Substitutions in a nanobody against an anti-sigma factor antagonist

The target is an anti-sigma factor antagonist from Streptomyces, numbered sequentially along the chain shown: MSENRTTSGPRPAPSEGGGTTVVALDGEIDMLSVDALAQRLDALTAGPRPDLVLDLRPATFIDCSGLGVLCRARNRTLARRGRLRLVAESTSFARLLRLSGLGGVFEVHRKLP
The binder is a nanobody, also numbered sequentially, and this starting sequence serves as the first reference: QVQLVESGGGLVQAGGSLRLSCAASGSIASNNIMGWYRQAPGKQRELVAAINSAGDTDYADSVKGRFTISRDNAKNTVYLQMNSLKPGDTAVYYCNLYDIPNFTISYYWGQGTQVTVSS

In silico complex, binder last:
């Protein structure tokens, strides 16, 4: 249905050859937007063995409320024996991870894997 | 459930100082972030300063060198020392807590305390 999104829709192909879903997160990720984001990520992590890449590079801002949604997605993914990766380059995001004590909790890349 | 109680706001001349305090009561995780946001009339709420339980800090560029955040972990109390105040610092200052138990994040806000800096 949503063919104009990234090449991976909300329901990626089976994990055998291309089960990775890539989602770009843009704009401000704060307490005004986190409910909608949480619903979206809940849907993407509902199935077995979700394989999800969240690209944070287009985001203009993220705070601890946004980070909480990422934590929820990670917890849901790991509970289903999946894999969550983040793509992030900003020094502000690195500082947020350090301040929250979550720096070692996420698998973080500087570019799409 | 957590309650945040702010104090220390008021009216001060430009160039002056104020010290804000915020005490958190209730059950909070050892991993948490306390801080201060402010909101001036007609503007969005913005981060001023934050400090985690280990003492790591983050400051808005506009207050670096003038404001200092600190905390007393035994009292779950955060302080904001505000020096060299400018009229542009006039705002309602809100205490904030991010509680981070077991890789989850909950957040709480205080009622706010008015800071007014006269020229």
Nobody has measured binding here; the structures and the effects described are all computed by a structure prediction model.

Problem: Position 56 of the binder lies in CDR2 and holds an aspartate. The first mutant carries D56V, which trades a negative charge for a small hydrophobic side chain. What does the calculation make of it?

Solution: It sees almost no difference, and the reference stays as it is. In the reference, D56 only grazes the target's R98 and L99, and V56 touches the same two residues just as lightly. A side chain with so little contact probably has little to lose, even when its charge disappears.

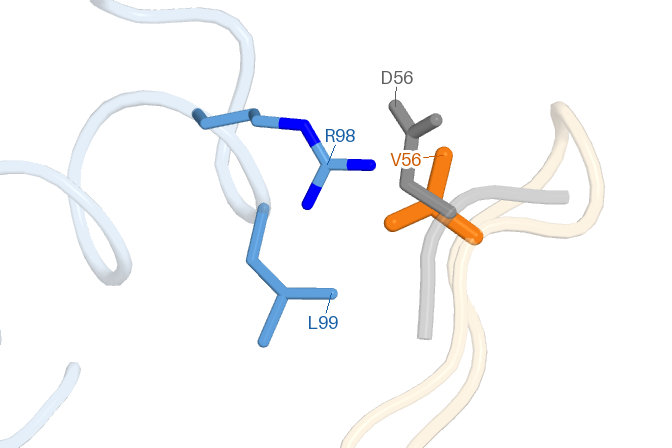
D56V beside the target's R98 and L99, with the old side chain in gray, the new one in orange and the target's residues in blue. Here and below, any dashes link polar atoms that lie close in one sampled model; the description keeps to bonds found in a majority of the models.

Problem: Position 103 is in CDR3, where the reference has a phenylalanine. The mutant F103Y keeps the aromatic ring and adds a hydroxyl group. Does that one polar group matter?

Solution: The substitution is favored by the calculation, and F103Y becomes the reference. The listed contacts are the same before and after: the backbone of residue 103 hydrogen-bonds to the target's N75, and the side chain packs against L102 and V105, both in loops. The contacts therefore do not explain the gain, though the added hydroxyl may suit an edge of the interface where polar and hydrophobic groups meet.

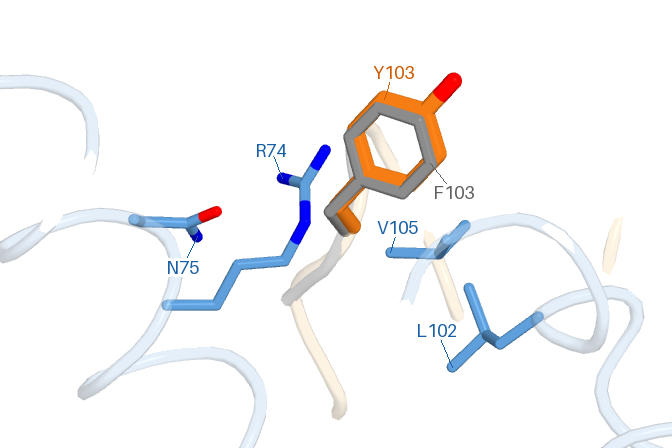
F103Y with the target's R74, N75, L102 and V105.

Problem: Further along CDR3 is I105, a branched hydrophobic residue. The substitution I105G removes its whole side chain. How much was that side chain doing?

Solution: A great deal, it seems, since the mutant scores far below the reference and is not kept. I105 rests on L67, G68 and C71, on a helix of the target. With glycine there, the model no longer settles on a reliable placement for the binder. The likely reason is that glycine offers no hydrophobic surface to cover this patch.

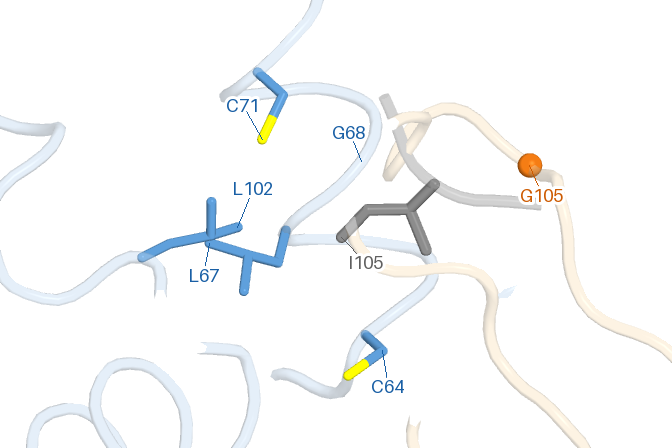
I105G laid onto the pose of the earlier design, with the target's C64, L67, G68, C71 and L102.

Problem: This mutant combines three substitutions: I51R and D56V in CDR2, and S106D in CDR3. D56V has been seen alone, but on the earlier reference. What happens when the three arrive together?

Solution: The trio scores above the reference and is carried forward whole. V56 now packs against the target's R98 and L99, where D56 had only brushed L99. Neither position 51 nor position 106 makes a steady contact with the target, before or after. The firmer packing of V56 may contribute, but the three substitutions are not separated here, so none can claim the gain.

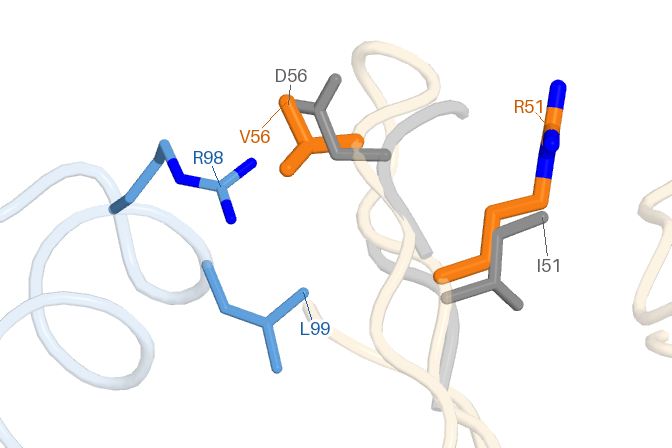
D56V and I51R, with the target's R98 and L99.

Problem: I33 sits in CDR1. The substitution I33L keeps the same atoms in the side chain but moves the branch point. Can the interface tell the two apart?

Solution: The calculation separates them sharply: I33L is predicted to weaken binding by a large margin, and the reference is unchanged. I33 packs against both L99 and S100 of the target, while L33 keeps only L99. The binder's D58 gains a contact with L99, which evidently does not make up the difference. Since size and polarity hardly change, the shape of the side chain is the probable cause.

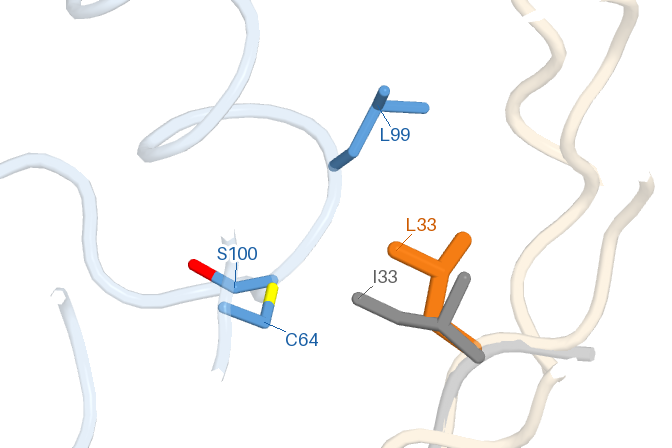
I33L with the target's C64, L99 and S100.

Problem: Y98, in CDR3, is replaced by the larger aromatic residue tryptophan, giving Y98W. Is a bigger ring a better ring?

Solution: Not at this position, where the mutant is strongly disfavored by the calculation and the reference stands. Y98 packs against the target's C64, and W98 touches both C64 and S65, so local contact actually grows. Elsewhere, the binder's R45 gains a contact with the target's M31 while Y107 loses its own. These changes do not account for so large a drop; tryptophan's extra bulk, or its lack of tyrosine's hydroxyl, may be to blame.

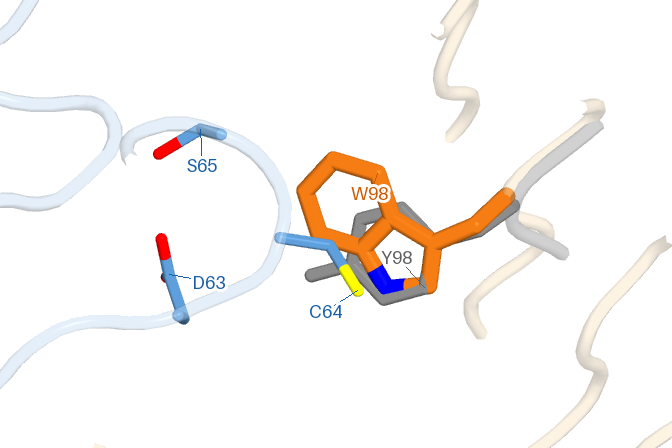
Y98W with the target's D63, C64 and S65.

Problem: Three substitutions come together in this mutant: T57I and D58Y in CDR2, and Y98L in CDR3. What is the combined effect?

Solution: The mutant falls far below the reference and is set aside, with no dependable pose for any of the three new residues. In the reference, D58 forms a salt bridge with the target's R95, Y98 packs against C64, and T57 has no steady contact. Tyrosine carries no negative charge to pair with R95, and leucine has no aromatic ring, so either loss could hurt. The combination does not show which one matters more.

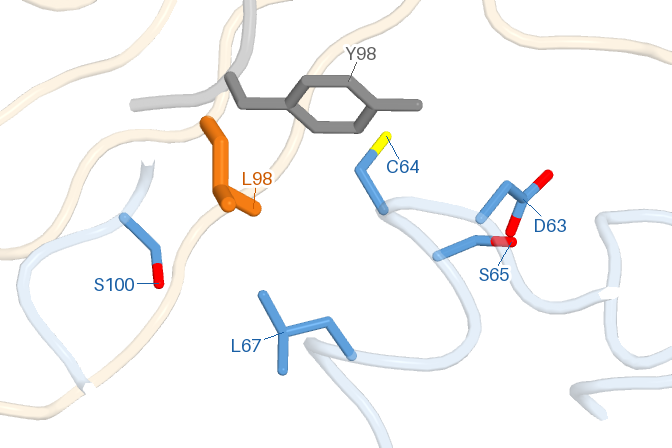
Y98L with the target's D63, C64, S65, L67 and S100.

Problem: Y107 lies near the end of CDR3. The substitution Y107G strips away a large aromatic side chain. What should that do to the interface?

Solution: The mutant scores above the reference and replaces it. Y107 had packed against M31 and S65 of the target, and G107 has no steady contact at all. Losing contacts does not by itself explain a gain. One possible reading is that glycine relieves crowding or lets the loop settle more easily, but the contacts cannot confirm this.

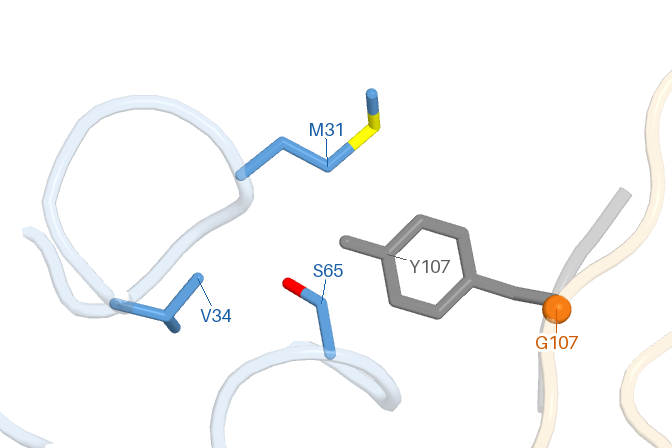
Y107G with the target's M31, V34 and S65.

Problem: I100 is another hydrophobic residue of CDR3. The mutant I100Y puts a larger aromatic side chain with a hydroxyl in its place. Does this position welcome a tyrosine?

Solution: It is predicted to weaken binding severely, so the reference does not move. I100 packs against the target's S100 and L102, whereas the mutant yields no trustworthy placement of Y100. The bulkier, more polar side chain probably does not fit the space that isoleucine fills.

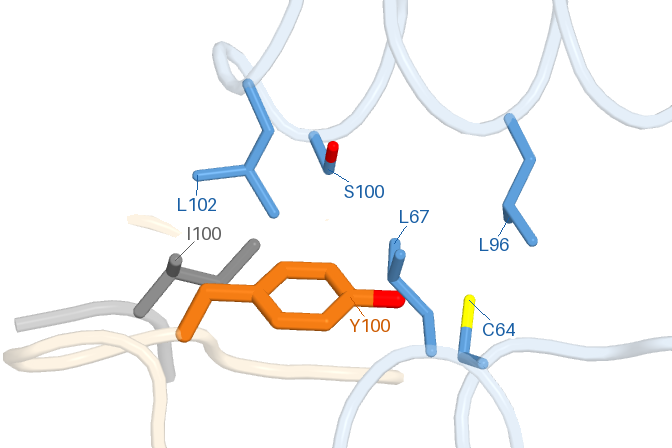
I100Y with the target's C64, L67, L96, S100 and L102.

Problem: A54 belongs to CDR2. A54G removes a single methyl group. Is that enough to register?

Solution: Barely, if at all: the mutant comes out level with the reference, which is retained. Neither A54 nor G54 has a steady contact with the target. The binder's Y103 gains packing against L102, but without any visible benefit in the ranking. A position this far from the target can probably lose a methyl group at little cost.

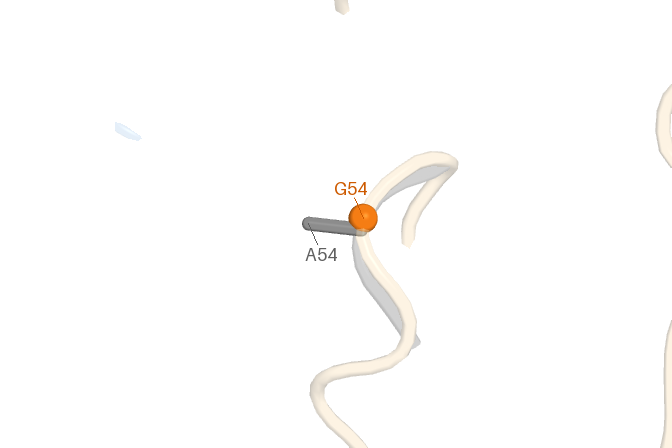
A54G, with no target residue close enough to be drawn.

Problem: This mutant carries I33M in CDR1, N52F in CDR2 and I100L in CDR3. Three hydrophobic side chains now stand at these positions, one of them replacing a polar asparagine. How does the set fare?

Solution: Very poorly, scoring far below the reference, which stays in place. In the reference, I33 packs against L99 and S100, I100 packs against S100 and L102, and the side chain of N52 hydrogen-bonds to the backbone of L99 while also packing on it. The mutant has no reliable pose. Phenylalanine's side chain cannot form a hydrogen bond like asparagine's, which is one plausible cost, but the three effects remain entangled.

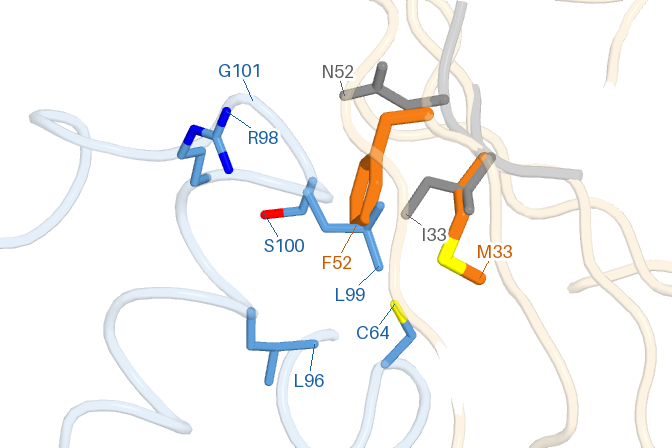
I33M and N52F laid onto the pose of the earlier design, with the target's C64, L96, R98, L99, S100 and G101.

Problem: N31S and I33V, both in CDR1, are joined by Y103W in CDR3. Each is a fairly conservative replacement. Does the group stay conservative?

Solution: The calculation strongly disfavors the mutant, and the reference holds. The whole pose shifts. The side chain of N31 had hydrogen-bonded to the backbone of S100, and S31 has no steady contact. V33 packs against C64 and L99 rather than L99 and S100. W103 loses the backbone hydrogen bond to N75 and moves onto L67, G68 and L102. The larger tryptophan may displace the loop, yet the shared outcome cannot be pinned on it.

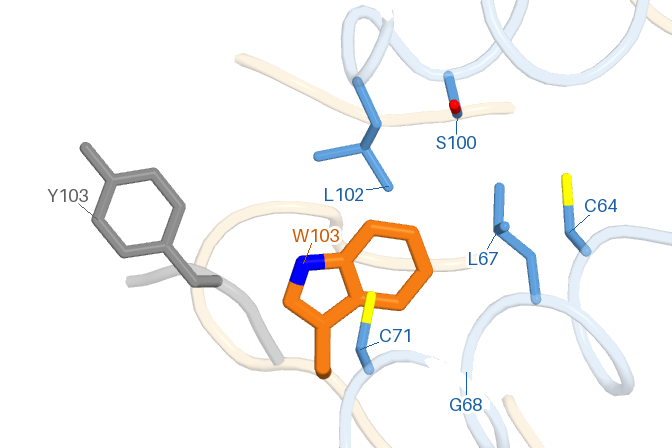
Y103W, with the old binder laid onto the new pose, and the target's C64, L67, G68, C71, S100 and L102.

Problem: Position 105 returns, this time with I105L, a hydrophobic residue of the same size. Is it enough to be greasy here?

Solution: Apparently not, because I105L scores far below the reference and is dropped. I105 packs against L67, G68 and C71; L105 reaches C64, L67 and G68 but gives up C71. As with glycine, the side chain no longer fills the patch as isoleucine does, which suggests that shape counts as well as hydrophobicity.

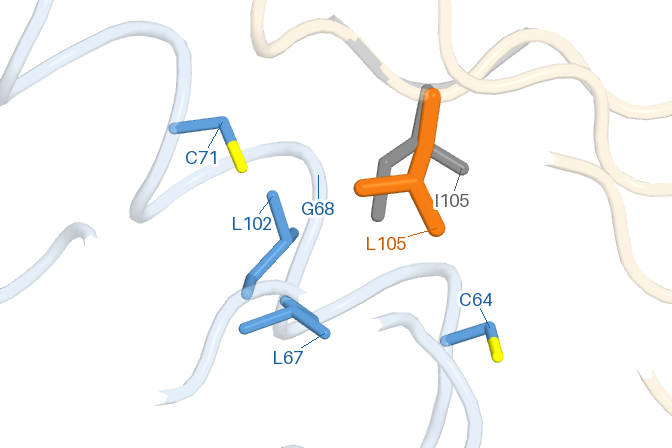
I105L with the target's C64, L67, G68, C71 and L102.

Problem: Y103L replaces an aromatic side chain with an aliphatic one in CDR3. Can leucine do tyrosine's work?

Solution: Only in part, since the mutant scores below the reference and is not adopted. The listed contacts survive: the backbone still hydrogen-bonds to N75, and the side chain still packs against V105. The contacts alone leave the drop unexplained, but leucine lacks both the ring and the hydroxyl, and either may matter.

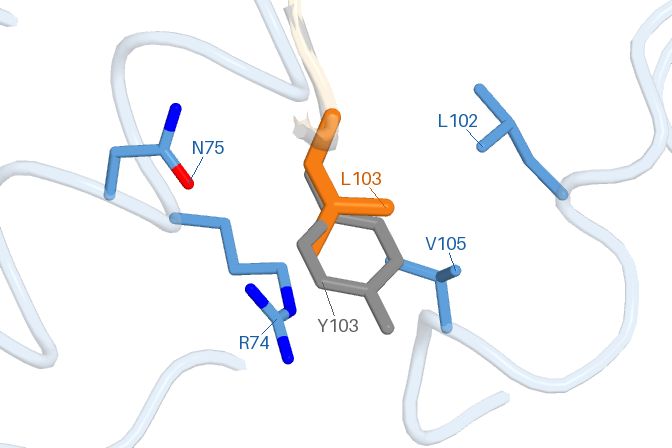
Y103L with the target's R74, N75, L102 and V105.

Problem: Y103L appears again, now alongside V56H in CDR2 and Y98M in CDR3. What does the enlarged set do?

Solution: It is predicted to weaken binding greatly, and the reference is kept. The pose shifts. H56 only skims L99, where V56 had packed against R98 and L99. M98 touches C64 and L96, while L103 keeps the contacts of Y103. The binder's W109 gains C64, and I100 loses L102. Exchanging tyrosine for flexible, non-aromatic methionine may be part of the cost, but the set does not isolate it.

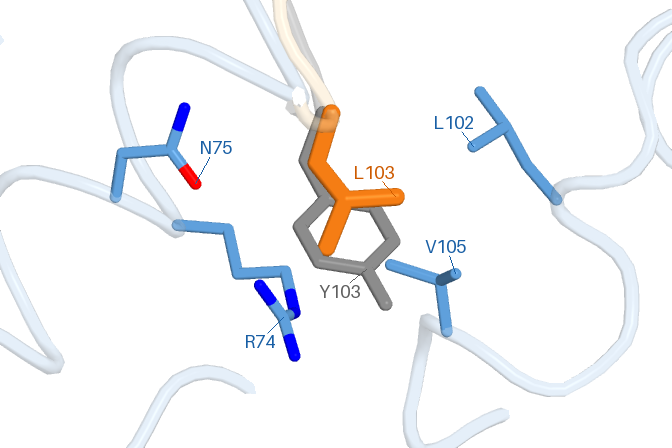
Y103L in the mutant that also carries V56H and Y98M, with the target's R74, N75, L102 and V105.

Problem: Y98R puts a long, positively charged side chain where CDR3 has a tyrosine. Can charge replace the ring?

Solution: The calculation says no by a wide margin, and the reference remains. Y98 packs against C64, while R98 of the binder finds no dependable placement. A charged group is probably a poor substitute for an aromatic one against this small, uncharged residue.

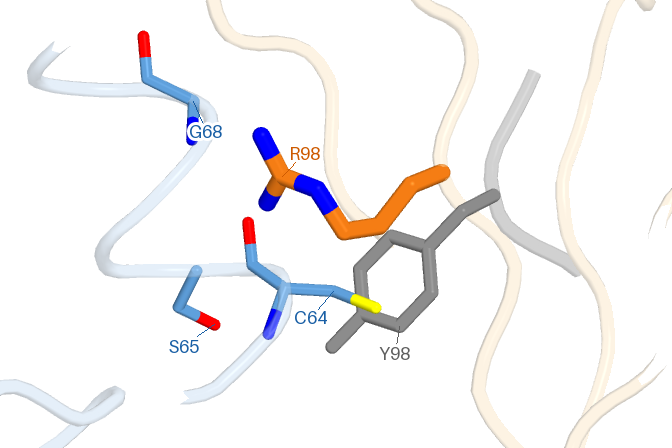
Y98R with the target's C64, S65 and G68.

The best design is therefore the standing reference, which carries I51R, D56V, F103Y, S106D and Y107G and scores far above the starting nanobody: QVQLVESGGGLVQAGGSLRLSCAASGSIASNNIMGWYRQAPGKQRELVAARNSAGVTDYADSVKGRFTISRDNAKNTVYLQMNSLKPGDTAVYYCNLYDIPNYTIDGYWGQGTQVTVSS

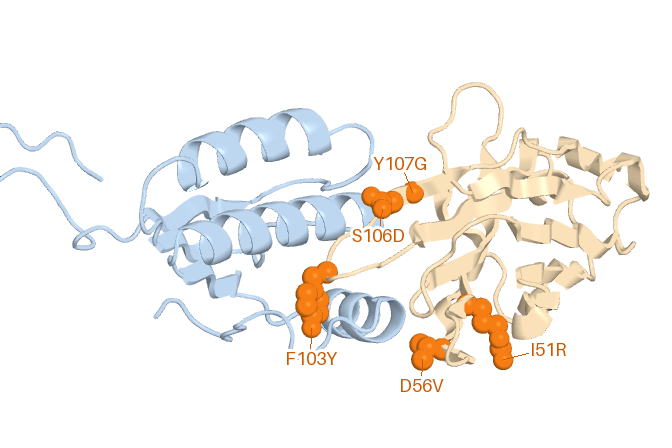
The whole complex, with the target in pale blue, the binder in pale orange and the side chains that differ from the start shown as orange spheres.

What does this target want from a binder? The predictions favor isoleucine at 33 and 105, set against L99 and S100 and against L67, G68 and C71. Leucine fails at both when tried alone. Isoleucine is also favored at 100, near S100 and L102: tyrosine fails there alone, and leucine fails only in company. Tyrosine is favored at 98, against C64, over every replacement tried, though leucine and methionine came with other substitutions. At 103, tyrosine scores above phenylalanine and leucine, while tryptophan was tried only in a group.

Polar side chains at N31 and N52 reach the backbones of S100 and L99. Keeping them seems prudent, although neither was tested alone. The same doubt covers D58, whose salt bridge with R95 is absent from the final predicted interface. Valine at 56 packs against R98 and L99, but its share of the gain is unsettled. Glycine is favored at 107, and position 54 tolerates it. The predictions advise against emptying position 105, enlarging 98 or 100, or placing a positive charge at 98.